Mutations in a nanobody designed against a conserved Lentisphaera protein

The target is a conserved protein (part of the complex ksgA operon) from Lentisphaera: MNKVSSENITEGIKIIADPVYQPYHSSEKEKRFLFSYEITIVNQSKVGVTLRSRMWKIINSDGEDKIIRGEGVVGEMPFIAPGESYKYTSFSILDTPFGTMEGFYILEREDGDIIQANINRFYLTAPITHK

The starting nanobody, numbered sequentially along its chain, is: DVQLQASGGGSVQAGGSLRLSCVASQNLSRFYIMGWYRQVPGSQRERVALIQLFRPKYAGSVEGRFTISRDNAKNSIYLQMNNLKPEDSAVYYCRAELEEDYWGQGTQVTVSS

Predicted structure:
């Protein structure tokens, strides 16, 4: 079982984040550590929602943070019907081999209500390799 | 800041071909998600083709007919559109992402029956 995944539920919207280090696209010499993360959004509520925007807080192991805000995800504002889910993958780069991500999505319910669905902190960890 | 310039749209008869180009103001090798999207007035923008980490992915409606590619030496991504249909008519946009989003301006594709 993957214990690095994070999970949170807000008003029936479950957010699962699953990060993976990408060694072939990283360079310790250049202090560039690439991580992919797969997000699964499960609508466990009775009302459809549309993903409108995202916010990410990314913190490296030196305590430096970076705030990312954007409309939608991967160029889309998906509608997620009751009982359905939506998955996407995106990427983050750290200049340290360890760090964290957390944030939220802004979702609009079909009835017009706005949900801030929080994304629980997950850890970005590059494996230690031999020298 | 990254700027994307899309081009190559135009009018073509059904069954024809067009090739869209998107030139970036910065080195594209830093982007791990790039793609083409299209929009018909009154509808949401839809994803047509995507390169994610080097693997192309396509919407079902265009698979087998469209090919996305990248040329890092020319700092460009392309969309080769073959066997065009009237329903492919739309404004096409290119997009690149490294944490933040960058969109090109649209280029119109019109396919006559």
């Amino acid at each position: 079982m993957n214990k690095v995944s994070s999970e949170n539920i807000t008003e029936g919207i479950k957010i699962i984040a699953d990060p993976v280090y990408q060694p072939y696209h990283s360079s310790e010499k250049e202090k560039r550590f690439l991580f992919s993360y797969e997000i699964t959004i499960v609508n466990q509520s009775k009302v459809g929602v549309t993903l409108r925007s995202r916010m990410w807080k990314i913190i490296n192991s030196d305590g430096e943070d970076k705030i990312i805000r954007g409309e939608g995800v991967v160029g889309e504002m998906p509608f997620i019907a009751p009982g359905e889910s939506y998955k996407y993958t995106s990427f983050s780069i750290l200049d340290t081999p360890f760090g964290t991500m957390e944030g939220f999505y802004i979702l609009e319910r079909e009835d017009g209500d706005i949900i801030q669905a929080n994304i629980n902190r997950f850890y970005l960890t590059a494996p230690i390799t031999h020298k | 800041d990254v700027q994307l310039q899309a081009s190559g749209g135009g009018s073509v008869q059904a069954g024809g071909s067009l090739r869209l180009s998107c030139v970036a103001s910065q080195n594209l090798s830093r982007f791990y998600i790039m793609g083409w999207y299209r929009q018909v007035p009154g509808s949401q923008r839809e994803r047509v083709a995507l390169i994610q980490l080097f693997r192309p992915k396509y919407a079902g409606s265009v698979e087998g007919r469209f090919t996305i590619s990248r040329d890092n030496a020319k700092n460009s991504i392309y969309l080769q559109m073959n066997n065009l249909k009237p329903e492919d008519s739309a404004v096409y946009y290119c997009r690149a992402e490294l944490e933040e989003d960058y969109w090109g301006q649209g280029t119109q594709v019109t396919v006559s029956s």

Every structure and every rise, fall or lack of change in affinity described here is a computational estimate, not a measurement.

1. With serine in place of the binder's Gln52 (CDR2) and phenylalanine in place of Glu100 (CDR3), predicted affinity decreases sharply from that of the starting design, which remains the parent. Serine still touches target Phe91 but loses glutamine's hydrogen bond to the backbone of target Thr89, probably for lack of reach. Phenylalanine gives up glutamate's contact with target Ile68 and finds no steady partner.

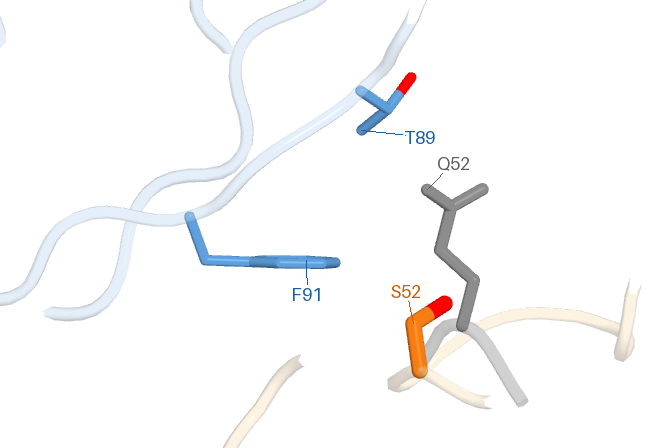
Serine in place of Gln52 near target Thr89 and Phe91, with the old side chain gray, the new one orange and target residues blue. Each close-up shows one of several predicted models, with close polar atoms joined by dashes; the text goes by what most predictions agree on, which may be fewer bonds.

2. Valine in place of both Ile33 (CDR1) and Leu53 (CDR2) brings a large decrease in predicted affinity. Position 33 still meets target Ser90 and Phe91, and position 53 target His25 and Phe91. Since the partners are unchanged, the shorter side chains may simply fill the space less well.

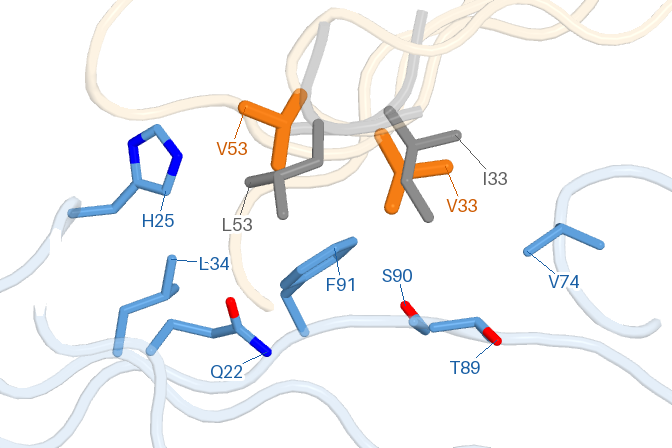
Valines in place of Ile33 and Leu53, near target His25, Ser90 and Phe91.

3. Predicted affinity is essentially unchanged with asparagine in place of Gln52 and glutamine in place of Leu98 (CDR3), and the parent stays. The hydrogen bond to target Thr89 disappears, as does leucine's contact with target Ile93. Neither seems indispensable, although new CDR2 contacts with target Gln22, Leu34 and Ser36 may compensate.

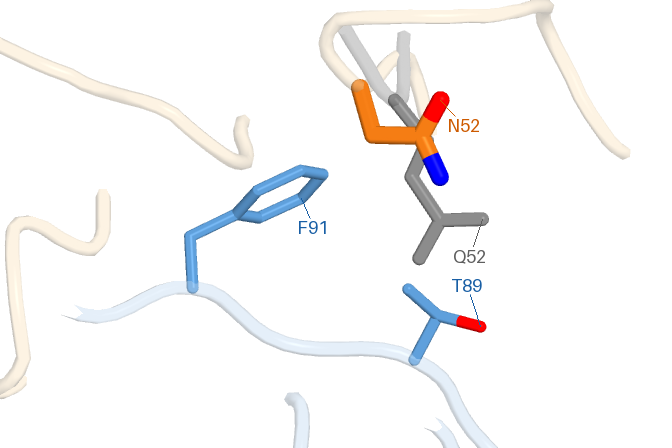
Asparagine in place of Gln52, beside target Thr89 and Phe91.

4. Phenylalanine in place of Ile33 and leucine in place of Gln52 make predicted affinity decrease steeply. The complex cannot be modelled reliably. Both original residues lie against target Phe91, where an added ring might crowd the interface, and leucine's side chain cannot form hydrogen bonds.

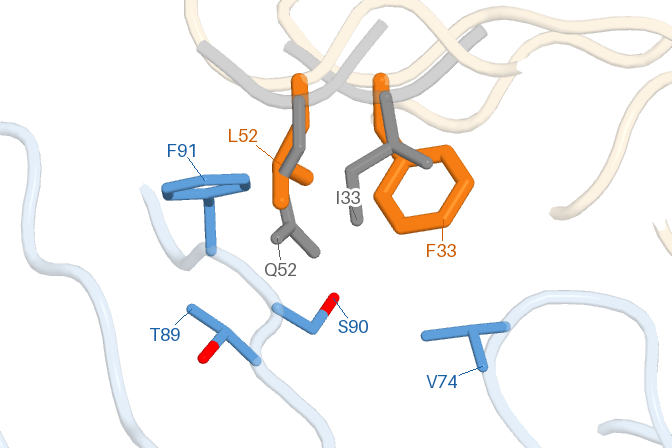
Phenylalanine in place of Ile33 and leucine in place of Gln52, with target Thr89, Ser90 and Phe91.

5. For asparagine in place of Lys57 (CDR2) and leucine in place of Arg95 (CDR3), predicted affinity increases, and this mutant becomes the parent. Position 57 has no steady target contact in either form. Arginine rested on target Val74 and Gly75, which leucine only grazes. Meanwhile binder Glu97 gains a salt bridge to target Arg54, and binder Glu99 reaches target Ile58. Removing positive charge near the target's arginine may help, though neither mutation is tested alone.

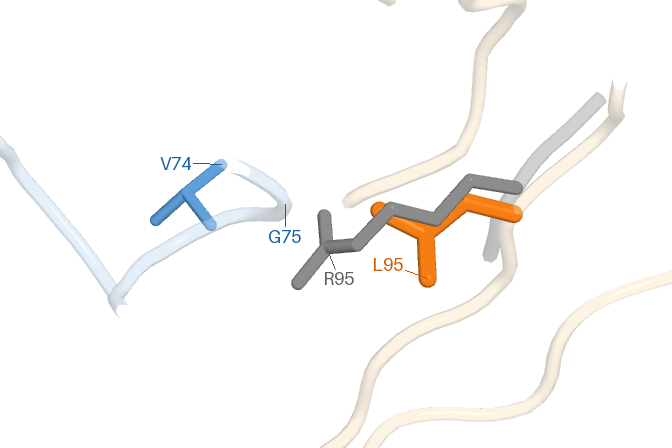
Leucine in place of Arg95, near target Val74 and Gly75.

6. A large decrease in predicted affinity follows from tryptophan in place of Ile33 and valine in place of Leu98. No dependable binding arrangement emerges. In the parent, Ile33 fits against target Val74, Ser90 and Phe91, a space that may be too tight for tryptophan, while Leu98 touches target Ile93.

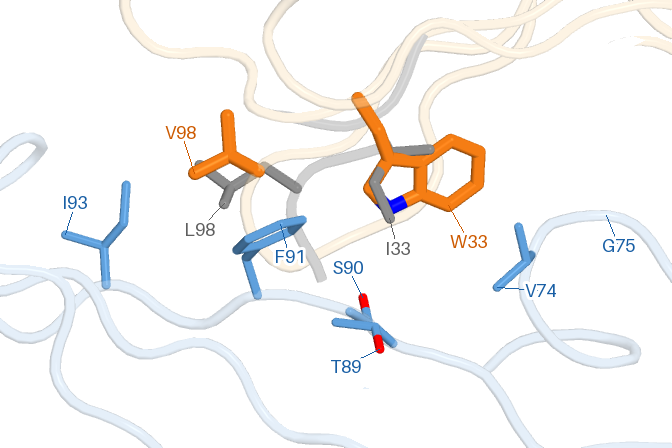
Tryptophan in place of Ile33 and valine in place of Leu98, with target Val74, Ser90, Phe91 and Ile93.

7. When the mutant carries phenylalanine in place of Leu98 and asparagine in place of Asp101 (CDR3), predicted affinity decreases greatly. Phenylalanine retains the contact with target Ile93. Uncharged asparagine loses aspartate's salt bridge to target Arg54, and the bridge from binder Glu97 goes too. Binder Glu99 also slips from target Ile58 and Ser92, suggesting a wider disturbance of the loop.

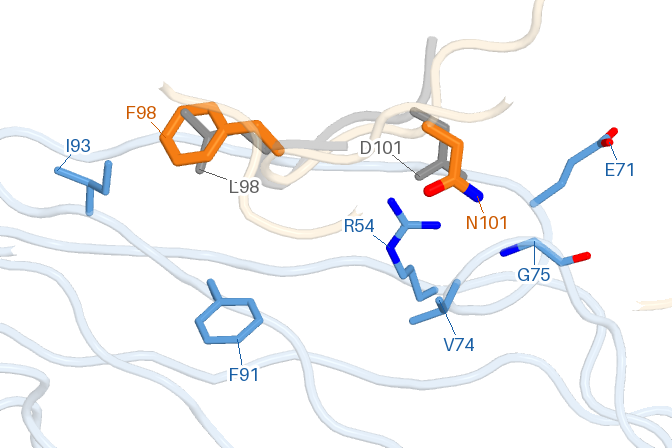
Phenylalanine in place of Leu98 and asparagine in place of Asp101, with target Arg54 and Ile93.

8. Arginine in place of Glu97 (CDR3) and aspartate in place of Glu100 cause predicted affinity to decrease markedly. The binder's placement becomes uncertain. Glu97 paired with target Arg54 and hydrogen-bonded to target Ser90, so reversing its charge plausibly introduces repulsion. Aspartate may also be too short to reach target Ile68.

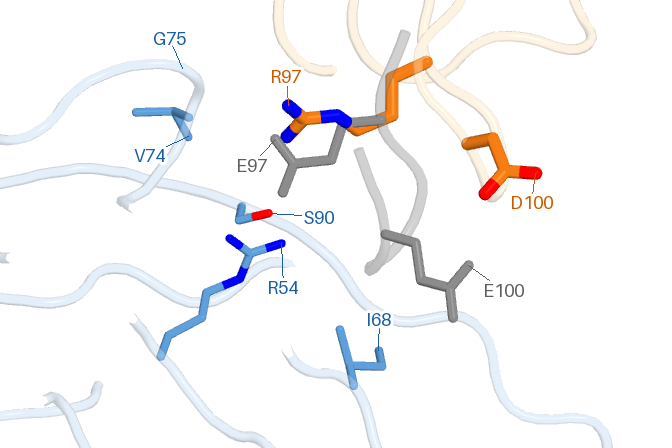
Arginine in place of Glu97 and aspartate in place of Glu100, with target Arg54, Ile68 and Ser90.

9. Leucine in place of Ile33 and methionine in place of Leu53 leave predicted affinity about level, so the parent is retained. Leucine keeps target Val74, Ser90 and Phe91 as partners, while methionine adds target Gln22 to His25 and Phe91. Both sites appear to accept nonpolar side chains near the original size.

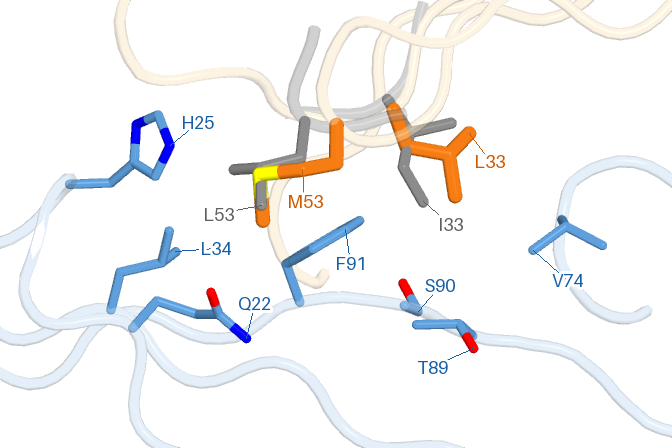
Leucine in place of Ile33 and methionine in place of Leu53, with target Gln22, His25, Val74, Ser90 and Phe91.

10. Little changes in predicted affinity with lysine in place of Arg55 (CDR2) and glycine in place of Asp101, and neither is adopted. Position 55 has no lasting target contact before or after. The salt bridges from binder positions 97 and 101 to target Arg54 both vanish, so their loss alone is unlikely to explain mutant 7.

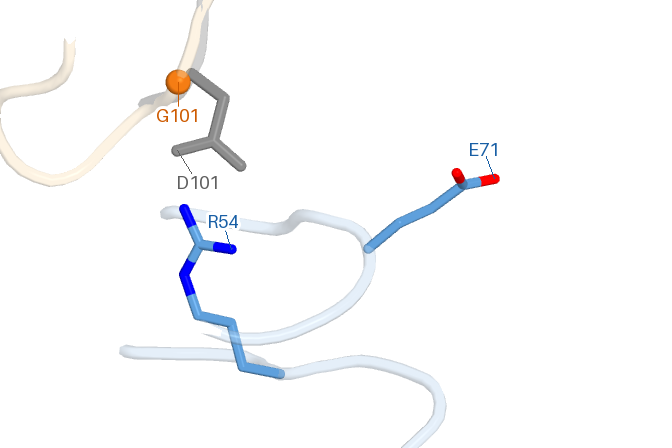
Glycine in place of Asp101, near target Arg54 and Glu71.

11. Predicted affinity decreases sharply with phenylalanine in place of Leu53 and valine in place of Leu95. The ring adds target Gln22 and Leu34 to leucine's partners, but binder Gln52 loses its hydrogen bond to target Thr89, perhaps because the extra bulk shifts CDR2. Valine loses the faint contact with target Val74 and Gly75.

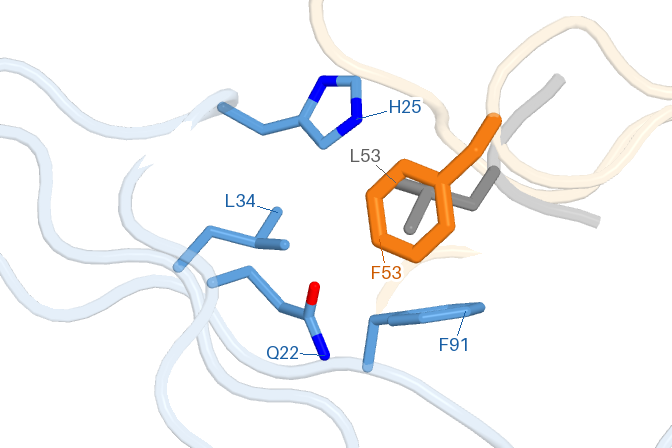
Phenylalanine in place of Leu53, among target Gln22, His25, Leu34 and Phe91.

12. With serine in place of Leu95 and glutamine in place of Glu97, predicted affinity holds roughly steady, and the parent stands. Serine makes no steady target contact. Glutamine exchanges the polar bonds to target Arg54 and Ser90 for packing against target Val74. Position 97 thus seems not to require a negative charge.

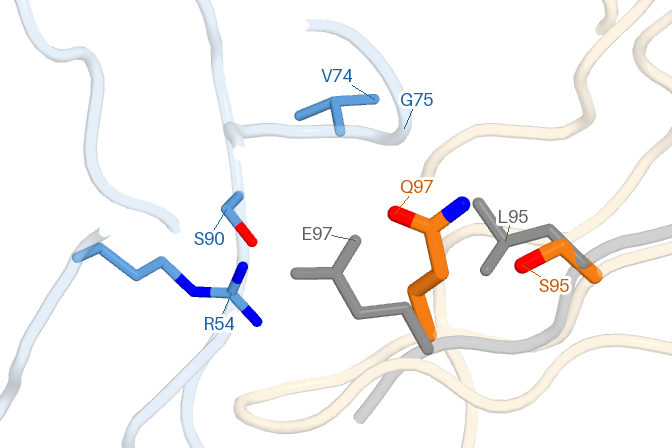
Serine in place of Leu95 and glutamine in place of Glu97, with target Arg54, Val74, Gly75 and Ser90.

13. Glutamate in place of Phe54 and isoleucine in place of Pro56, both in CDR2, increase predicted affinity, and both are carried forward. Phenylalanine lay against target His25, which glutamate only brushes, and position 56 has no steady target contact either way. Binder Leu53 now reaches target Gln22, and framework Arg47 hydrogen-bonds to the backbone of target Val74, though binder Glu97 loses its salt bridge. The benefit may be indirect, since replacing proline frees the loop's backbone.

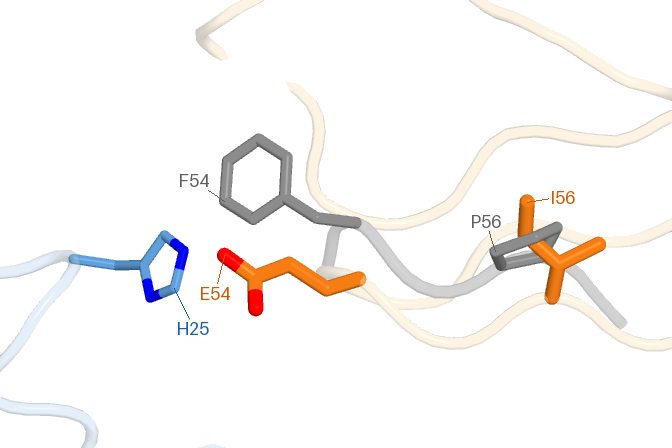
Glutamate in place of Phe54 and isoleucine in place of Pro56, with target His25.

14. Given alanine in place of Tyr32 (CDR1) and leucine in place of Glu99 (CDR3), predicted affinity increases, making this mutant the parent. Alanine keeps target Phe91 but releases target Leu34, which binder Leu53 and Leu98 now reach. Leu99 retains the backbone hydrogen bond to target Arg54 and the packing on target Ile58, Ile68 and Ser92, while giving up a salt bridge to target Lys66 and a hydrogen bond to the backbone of target Ile93. Leucine plausibly suits the neighbouring isoleucines better than a charged group does, though alanine may share the credit.

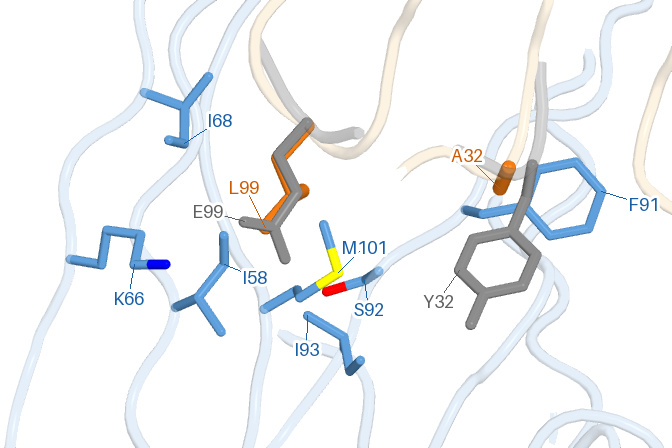
Alanine in place of Tyr32 and leucine in place of Glu99, with target Ile58, Lys66, Ile68, Phe91 and Ser92.

15. Isoleucine in place of Leu95 and arginine in place of Leu98 produce a large decrease in predicted affinity. Isoleucine only skims target Gly75. Leu98 had settled against target Leu34, Phe91, Ser92 and Ile93, whereas arginine holds none of them, probably because this largely nonpolar patch accommodates charge poorly.

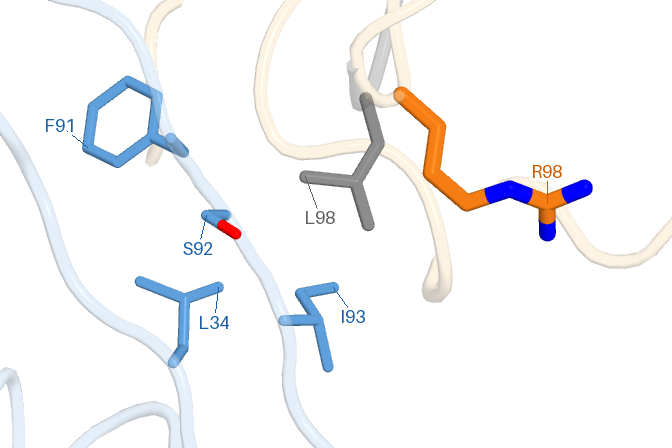
Arginine in place of Leu98, with target Leu34, Phe91, Ser92 and Ile93.

16. Predicted affinity decreases heavily with alanine in place of Leu53 and tyrosine in place of Leu99. The model gives no trustworthy complex. Alanine is probably too small to span target Gln22, His25, Leu34 and Phe91 as leucine did, and tyrosine may be too large beside target Ile58 and Ile68.

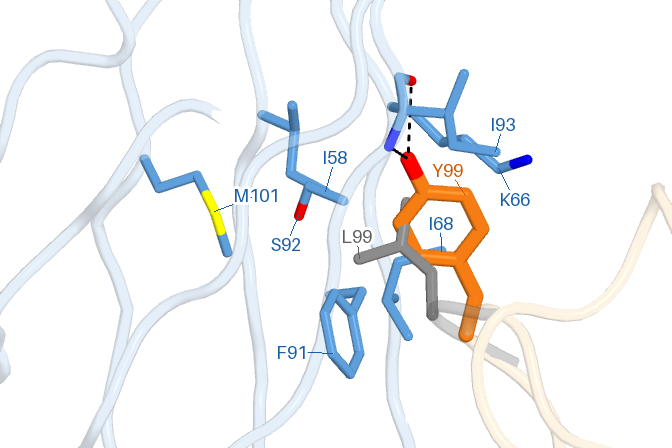
Tyrosine in place of Leu99, with target Ile58, Ile68 and Ser92.

17. Tyrosine in place of Leu53 and phenylalanine in place of Leu99 give a steep decrease in predicted affinity. Again the binding geometry is unresolved. Rigid rings may overfill the spaces the leucines occupied, beside target Phe91 and target Ile68 respectively, but their effects cannot be separated.

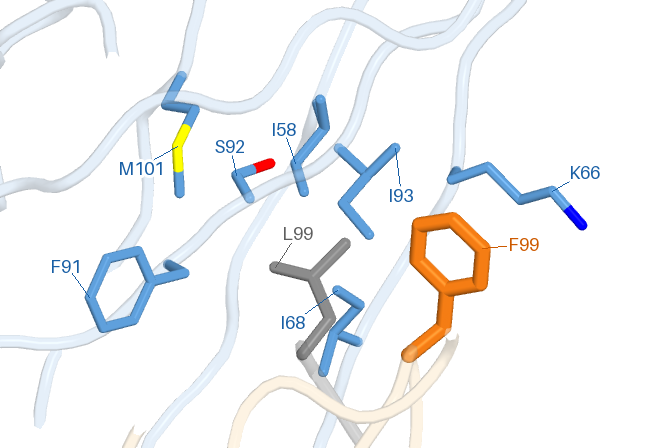
Phenylalanine in place of Leu99, with target Ile58, Ile68 and Ser92.

The best design is mutant 14, whose predicted affinity is far above the start's. It carries Ala32, Glu54, Ile56, Asn57, Leu95 and Leu99, and in its confidently modelled complex Glu54 hydrogen-bonds to target His25. Its sequence is: DVQLQASGGGSVQAGGSLRLSCVASQNLSRFAIMGWYRQVPGSQRERVALIQLERINYAGSVEGRFTISRDNAKNSIYLQMNNLKPEDSAVYYCLAELLEDYWGQGTQVTVSS

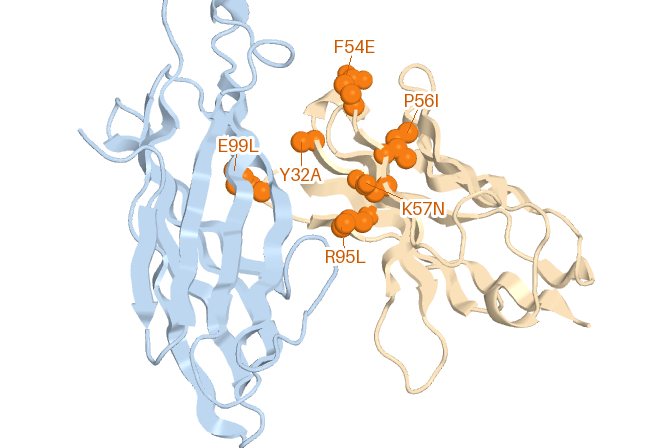
The final complex, with the target pale blue, the binder pale orange and side chains that differ from the start as orange spheres.

The predictions favor medium-sized nonpolar side chains on this target's strands: isoleucine or leucine at binder position 33 and leucine or methionine at 53, both against target Phe91; leucine at 98 against target Leu34 and Ile93; and leucine at 99 against target Ile58 and Ile68. Alanine suffices at 32, and uncharged leucine or serine suits 95. Binder Tyr37, Arg47, Leu50 and Trp103, never varied, hold the target loop from Val74 to Glu76.

Polar contacts from binder Gln52, Glu97 and Asp101 appear replaceable, whereas both mutants that alter Glu100 fare poorly. With the caution that mutations were always paired, the predictions argue against aromatic rings at binder positions 33, 53, 98 and 99, smaller side chains at 33 and 53, valine or isoleucine at 95, and arginine at 97 or 98.